Q: What is the starting design, and how does it sit on its target?

A: It is an antibody Fv against arsenate reductase (glutaredoxin) from Bacteroidota. Every structure and binding effect described here is computed, not measured.

Target: MTGIIIYHNGECSKCRGALEILQEKGIPHDVRWYLSDPLSEHELRALLDKLKMKPSDIIRKGEPVYKDQYEGKELSEEEWLQALLDNPILMERPIVEKGEVAIVARPPEKVLEMI

Starting design: VH: EVQLVESGGGLIQPGGSLRLSCAASGLTIRFKDISWVRQAPGKGLEWVSVIDFDGGIYYADSVKGRFTISRDNSKNTLYLQMNSLRAEDTAVYYCARLMGEDHSWGQGTLVTVSS VL: DIQMTQSPSSLSASVGDRVTITCQASQDIDDDLNWYQQKPGKAPKLLIYDEDKLYTGVPSRFSGSGSGTDFTFTISSLQPEDIATYYCQQDDSYPYTFGQGTRLEIK

In silico complex, binder last:
Amino acid sequence: MTGIIIYHNGECSKCRGALEILQEKGIPHDVRWYLSDPLSEHELRALLDKLKMKPSDIIRKGEPVYKDQYEGKELSEEEWLQALLDNPILMERPIVEKGEVAIVARPPEKVLEMI
Amino acid sequence: EVQLVESGGGLIQPGGSLRLSCAASGLTIRFKDISWVRQAPGKGLEWVSVIDFDGGIYYADSVKGRFTISRDNSKNTLYLQMNSLRAEDTAVYYCARLMGEDHSWGQGTLVTVSS
Amino acid sequence: DIQMTQSPSSLSASVGDRVTITCQASQDIDDDLNWYQQKPGKAPKLLIYDEDKLYTGVPSRFSGSGSGTDFTFTISSLQPEDIATYYCQQDDSYPYTFGQGTRLEIK
Repeated sequence: MTGIIIYHNGECSKCRGALEILQEKGIPHDVRWYLSDPLSEHELRALLDKLKMKPSDIIRKGEPVYKDQYEGKELSEEEWLQALLDNPILMERPIVEKGEVAIVARPPEKVLEMI
Repeated sequence: EVQLVESGGGLIQPGGSLRLSCAASGLTIRFKDISWVRQAPGKGLEWVSVIDFDGGIYYADSVKGRFTISRDNSKNTLYLQMNSLRAEDTAVYYCARLMGEDHSWGQGTLVTVSS
Repeated sequence: DIQMTQSPSSLSASVGDRVTITCQASQDIDDDLNWYQQKPGKAPKLLIYDEDKLYTGVPSRFSGSGSGTDFTFTISSLQPEDIATYYCQQDDSYPYTFGQGTRLEIK
């Protein structure tokens, strides 16, 4: 319950690097493969609250789906939340969560702030 | 002072086999993603294969089914078994740590496939 | 697979010139881009990682910029020892693909 959860997309070097640090230092953690096991609305809202970020703050704007469906539109934060729920690939990663705090671990070494 | 040292290259006829070794020091390959990268004479760099710290194994399409990456954690050594070699496999083969602050490349070992 | 398109394939410049090389990814790779220098007969050497971060011991005349799909590598004042081939490489997802390289020569 107070352990570390890393939100991981599998192949991104910063995701790999953050997980590598946790593993090498023997720090207990769980991995959430959010592309194959997407967050529910409740989970995503809770995560954003821990991050102290709005849905729009964690949108990856270079993705084809962003360019195809969202670029140039003025969406509310609730609409950005729905965009993340519909398109998990849009979520910035990795995200590391412990208790009531979460961070975006870019660079990967920021994971050390959580231990 | 990470060091990666490749060996096992040489001259081989088409259809033959070779096994390359990469001896590592200054890092523990069990906890690190280590890749094979090759460079044909006068050409650019081509990523070949990786074994990640979780034991996940990935290959470039050009070598899939013919090459096998493995490691021996007790010897801190990475291997590339190359079967059914073709002329287009002629290259200098590097083992490389391609991410993190411990980026490192070996000096390479030349594989020449010629009749 | 993510294709990396590097431009130009070769260039000549004078000592002291500002040199710019570009790299375009076929999809969004955030800041997951590295730049390498390779001299003949040697292994590649990392110069820039995470798009704009200077690797340890690399002279400050080297820099990187960009994000998403479009990236630029700059040498602010070309030195004679900068004769090499330069590669971009993405590490967003496997396979960690390279650009085709830019051969830099001194006039």

Numbering runs sequentially along each chain. HC and LC mark the antibody's heavy and light chains, and residues without either label are the target's.

The HC covers the helix bearing Arg16, Glu20 and Glu24. HC Asp33, Asp52 and Asp54 pair with Arg16, HC Arg97 with Glu20, and HC Lys32 with Glu24. Aspartates in LC CDR-L1 face a basic patch of Lys14, Arg60, Arg93 and Arg106, while CDR-L3 hydrogen-bonds to Glu11 and Ser13.

Q: What does HC F31Y+Y58M with LC Y94H do?

A: It scores below the starting design. HC Tyr31 rests against Gln23 and Glu24, but HC Met58 loses the tyrosine's faint touch on Glu11. LC His94 gives up packing and a hydrogen bond with Glu11 and only grazes Arg16. The HC Lys32 and LC Asp31 salt bridges to Glu24 and Lys14 also go, so the losses probably outweigh the new packing.

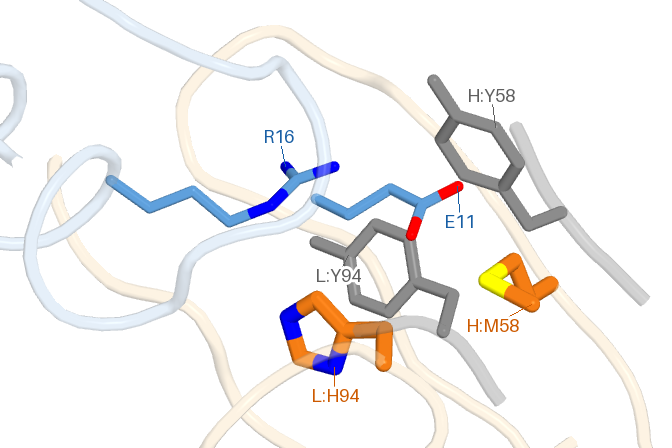
LC Y94H and HC Y58M near Glu11 and Arg16, with old side chains gray, new ones orange and target residues blue. In every panel, a dashed line is a polar contact in that particular model; the text goes by what most predictions agree on, which may be fewer bonds.

Q: How does LC D28S+S93R+Y96L fare?

A: It is predicted to impair binding. LC Ser28 still lies against Gly62. LC Arg93 reaches Glu11 but brings positive charge near the target's Arg60 and Arg93, while LC Leu96 cannot make the tyrosine's hydrogen bond to the Glu11 backbone. Either could be costly.

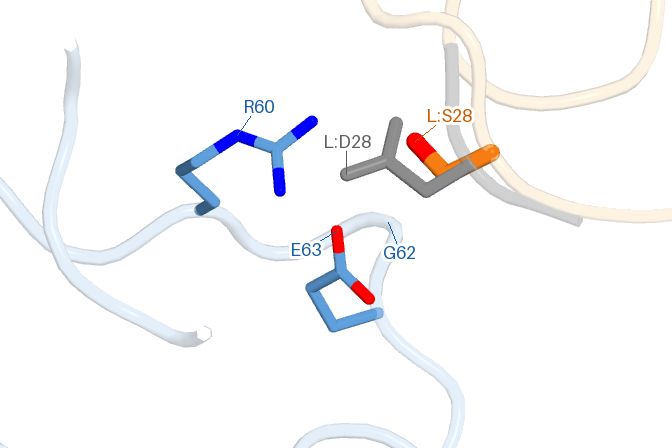
LC D28S beside Arg60, Gly62 and Glu63.

Q: And LC D30S+Y96S?

A: That pair is predicted to be strongly deleterious, and no reliable pose emerges. LC Asp30 bridges Arg60, Arg93 and Arg106 in the starting design, which a neutral serine cannot do. Losing that charge along with the LC Tyr96 hydrogen bond may leave the LC poorly anchored.

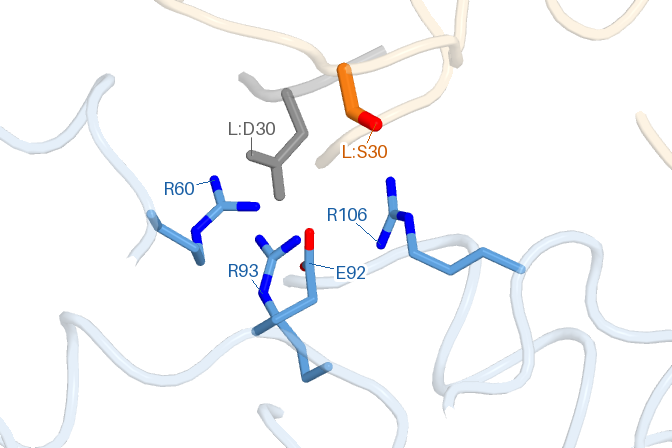
LC D30S among Arg60, Glu92, Arg93 and Arg106.

Q: What about LC D91L+Y96L?

A: It scores far below the starting design, with its placement uncertain. LC Asp91 holds Ser13 through both backbone and side chain. Leucines offer no side-chain hydrogen bonds to Ser13 or Glu11, so they plausibly suit this polar spot badly.

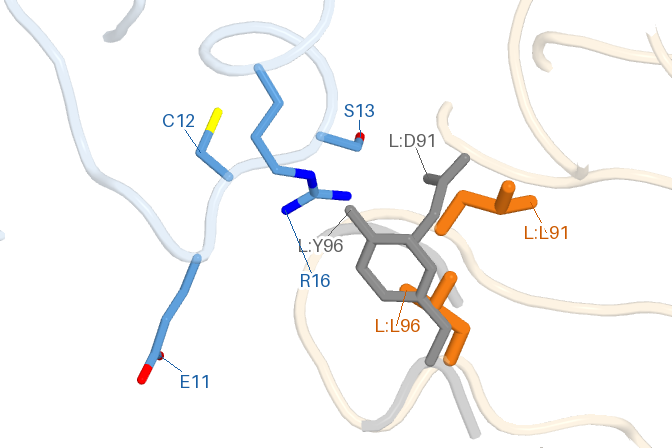
LC D91L+Y96L with Glu11, Cys12, Ser13 and Arg16.

Q: What happens with LC S93D+Y94D?

A: Binding is predicted to be greatly impaired. There is no trustworthy pose to inspect, but both original residues lie by Glu11. Aspartates there could repel it, and the packing of the LC Tyr94 ring is removed.

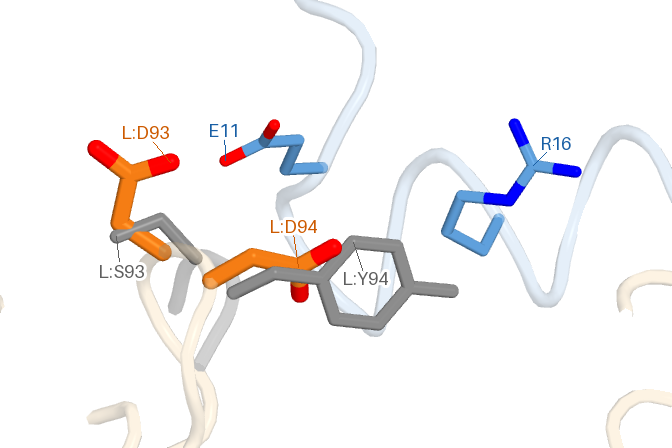
LC S93D+Y94D near Glu11 and Arg16, with the variant laid onto the earlier design's pose.

Q: Where does HC D54H+Y58R with LC D28T land?

A: Below the starting design. HC His54 drops the aspartate's salt bridge to Arg16. HC Arg58 gains one to Glu11 but sits near the like-charged Arg16. LC Thr28 touches Glu63 as well as Gly62, while LC Asp30 loses Arg106. The charge pairing looks poorer overall.

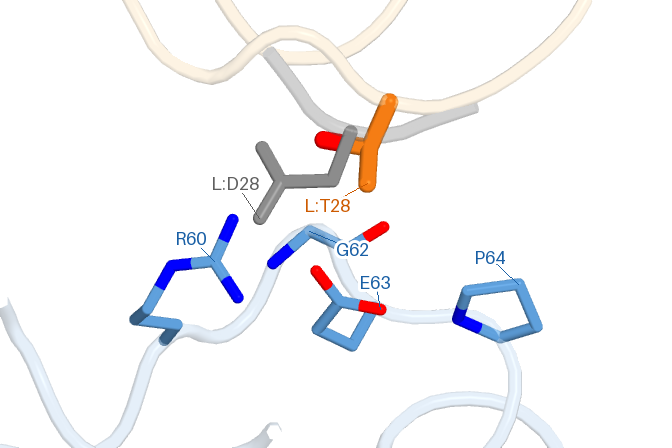
LC D28T next to Arg60, Gly62, Glu63 and Pro64.

Q: What is the result of HC D33E+F53L+M99P?

A: It is predicted to be highly deleterious, and the complex cannot be modelled with confidence. All of the original residues contact Arg16, with HC Phe53 also spanning Leu19, Glu20 and Gln23, and HC Met99 touching Ser13. Proline might distort CDR-H3, but the mutations cannot be judged separately.

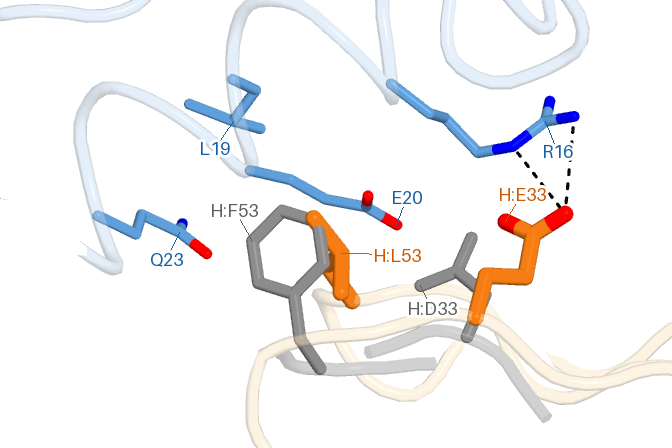
HC D33E+F53L against Arg16, Leu19, Glu20 and Gln23.

Q: How about HC K32N with LC Y94W?

A: This scores well below the starting design and yields no dependable pose. Asparagine lacks the charge that pairs HC Lys32 with Glu24, and tryptophan may be too bulky for the place LC Tyr94 occupies beside Glu11.

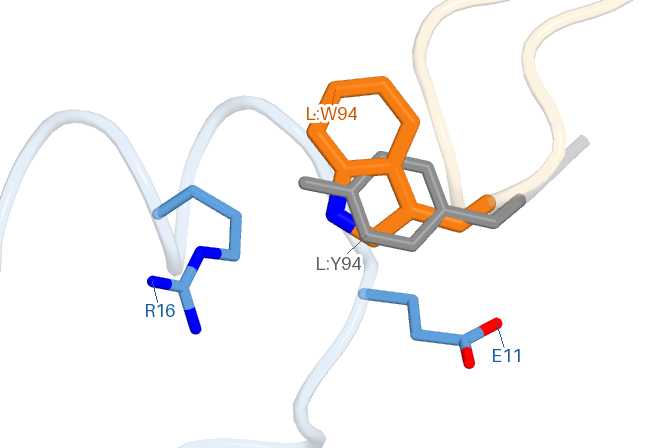
LC Y94W near Glu11 and Arg16, with the variant superposed on the earlier design's pose.

Q: What comes of HC F53I with LC Y96F?

A: The step is predicted to impair binding. HC Ile53 keeps Leu19, Glu20 and Gln23 but no longer reaches Arg16. LC Phe96 leans on Ser13 and, lacking a hydroxyl, loses the bond to the Glu11 backbone. HC Tyr58 and LC Tyr94 add contacts with Glu11, apparently without compensating.

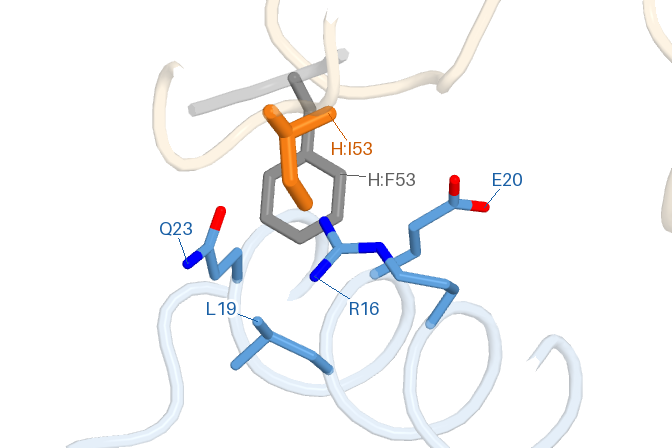
HC F53I alongside Arg16, Leu19, Glu20 and Gln23.

Q: What does HC D52T with LC K53Y do?

A: It is predicted to improve binding and becomes the best design so far. HC Thr52 stays against Arg16 without the salt bridge, and LC position 53 has no stable target contact before or after. Elsewhere, HC Met99 reaches Glu20 and LC Asp28 bonds to the Gly62 backbone. The mutated residues' own contacts do not explain the gain, though Arg16 may already have enough acidic partners.

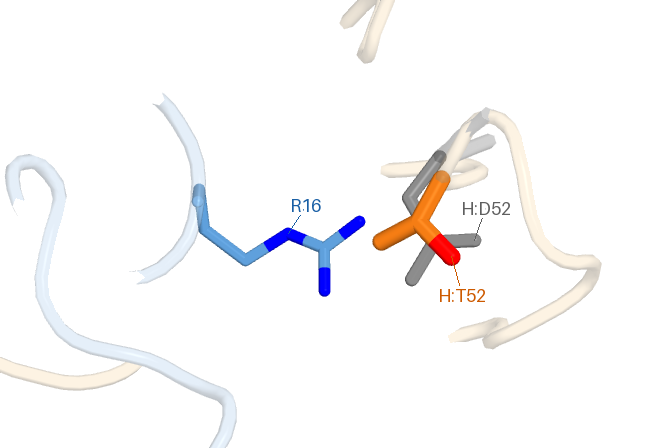
HC D52T beside Arg16.

Q: On that background, how does HC F31S with LC Y96L fare?

A: It scores far below the best design so far. HC Ser31 still touches Glu24, but LC Leu96 again loses the bond to Glu11. Although LC Asp91 gains a salt bridge to Lys14, HC Met99 comes away from Ser13, Arg16 and Glu20. The aromatic rings may help seat neighbouring loops.

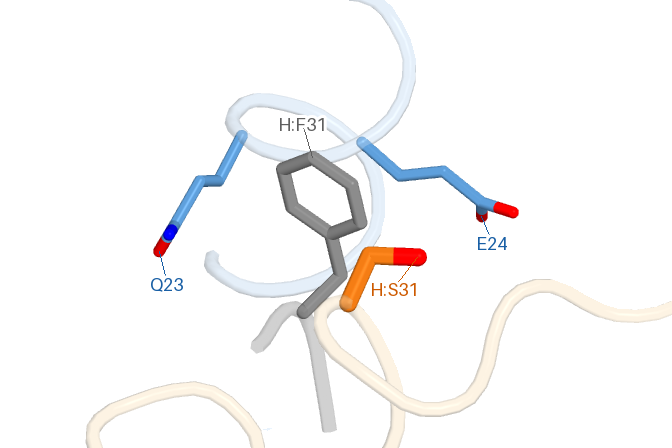
HC F31S near Gln23 and Glu24.

Q: And HC D33E+E101L with LC Y94F?

A: The combination is predicted to be beneficial and is carried forward. HC Glu33 keeps the aspartate's salt bridge to Arg16 and backbone bond to Glu20. HC Leu101 settles against Glu109, where the glutamate had no lasting contact, and LC Phe94 trades Glu11 for packing on Arg16. LC Tyr49 now engages Pro107 and Glu109, while HC Asp54 and Met99 lose Arg16.

Removing an acid near Glu109 plausibly helps, though no mutation is isolated. D33E also appeared in a much poorer variant, so its company seems to matter.

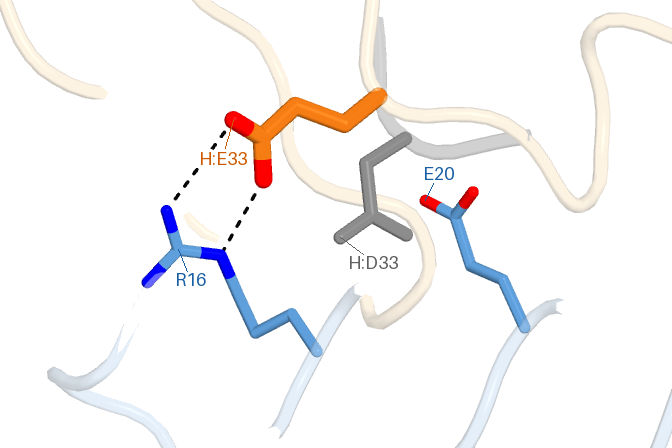
HC D33E with Arg16 and Glu20.

Q: What about HC K32R with LC Y96N?

A: It scores below the best design so far. HC Arg32 preserves the Glu24 salt bridge and adds packing on Glu20. LC Tyr96, which by now hydrogen-bonds to Arg16, gives way to an asparagine with no persistent contact. That is the likelier cost, although HC Phe53 also slips off Glu20.

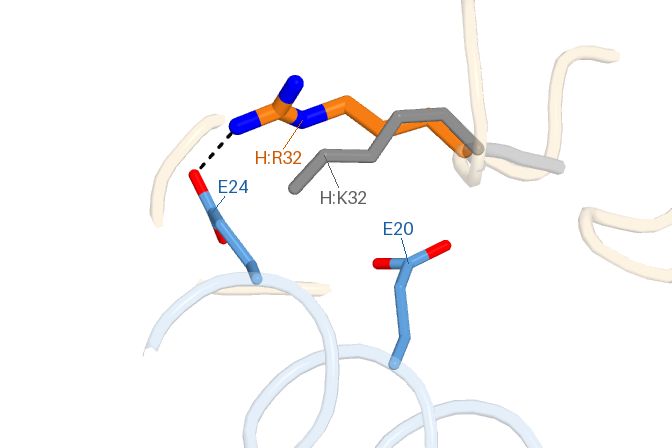
HC K32R by Glu20 and Glu24.

Q: How does HC R97Y with LC D91P turn out?

A: It is predicted to impair binding severely. HC Tyr97 reduces the salt bridge with Glu20 to a hydrogen bond. LC Pro91 retains the backbone bond to Ser13 but loses the aspartate's pairing with Lys14. Weaker charge pairing on both chains may be responsible, and proline could also strain CDR-L3.

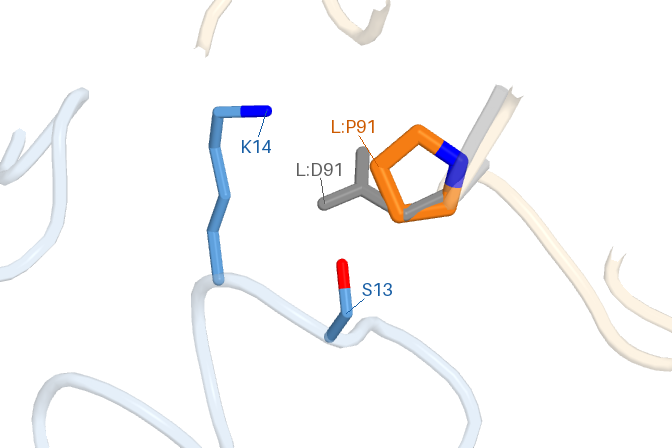
LC D91P next to Ser13 and Lys14.

Q: What happens with LC D91H+D92Y?

A: It scores above the best design so far and takes its place. LC His91 also gives up Lys14, but keeps the backbone bond to Ser13 and adds a side-chain hydrogen bond and packing there. Leucine and proline cannot bond that way, which may explain the contrast. LC Tyr92 only brushes Glu11, Arg60 and Glu63, where the aspartate brushed Glu11. Elsewhere, HC Leu101 reaches Ile21 and LC Asp28 pairs with Lys67, while LC Asp32 loses Arg106.

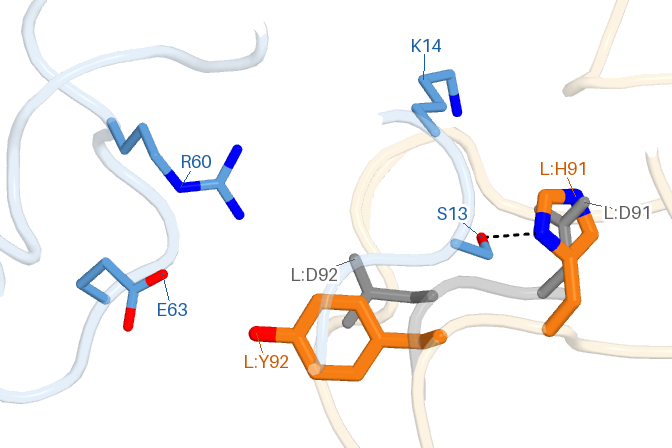
LC D91H+D92Y with Ser13, Lys14, Arg60 and Glu63.

Q: What does HC F53T+I57T do?

A: It is predicted to be neutral and is not kept. HC Thr53 touches Glu20 in place of the ring's contacts with Arg16, Leu19 and Gln23, and HC position 57 stays clear of the target. The ring thus seems dispensable here, so the earlier declines with leucine and isoleucine may owe more to the accompanying mutations.

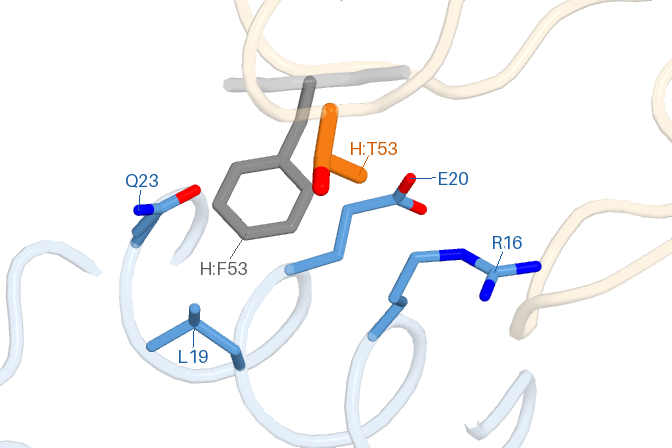
HC F53T along Arg16, Leu19, Glu20 and Gln23.

Q: And LC D32Q+Y53H?

A: This step is predicted to be deleterious. LC Gln32 hydrogen-bonds to Ser13 and lies against Lys14, but forfeits the salt bridge to that lysine. LC His53 rests on Pro107 as the tyrosine does, making the lost charge the more likely cause.

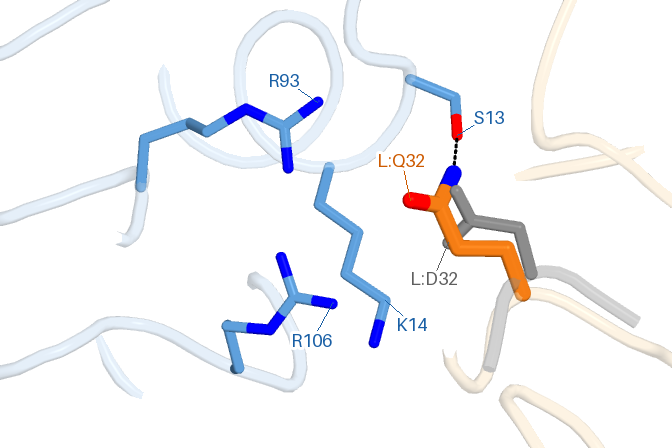
LC D32Q amid Ser13, Lys14, Arg93 and Arg106.

Q: Which design is best overall?

A: The one carrying HC D33E+D52T+E101L and LC K53Y+D91H+D92Y+Y94F. It scores far above the starting design, with a confidently predicted interface.

Final design: VH: EVQLVESGGGLIQPGGSLRLSCAASGLTIRFKEISWVRQAPGKGLEWVSVITFDGGIYYADSVKGRFTISRDNSKNTLYLQMNSLRAEDTAVYYCARLMGLDHSWGQGTLVTVSS VL: DIQMTQSPSSLSASVGDRVTITCQASQDIDDDLNWYQQKPGKAPKLLIYDEDYLYTGVPSRFSGSGSGTDFTFTISSLQPEDIATYYCQQHYSFPYTFGQGTRLEIK

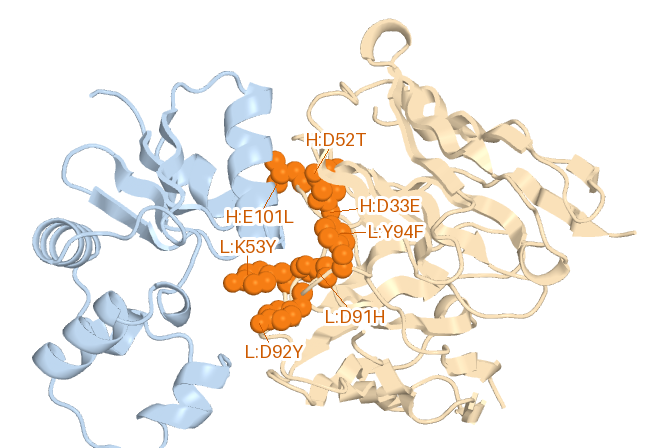
The whole final complex, with the target pale blue, the binder pale orange and side chains that differ from the start as orange spheres.

Q: What does this target want from a binder?

A: The predictions favor charges matched to each patch, with the caveat that mutations always came in groups. Acids at LC 30, 31, 32 and 50 meet Lys14, Arg60 and Arg106. On the helix, an acid at HC 33 pairs with Arg16, and bases at HC 32 and 97 pair with Glu24 and Glu20.

Between and around these, the predictions favor a hydrogen-bonding side chain such as histidine at LC 91 for Ser13, phenylalanine at LC 94 and threonine at HC 52 against Arg16, and leucine at HC 101 by Ile21 and Glu109. LC Tyr96 looks worth keeping, since every variant replacing it scores lower, whereas HC 53 can accept threonine.

They argue against neutralizing LC Asp30, LC Asp32, HC Lys32 or HC Arg97, adding acids beside Glu11, and placing proline at HC 99 or LC 91.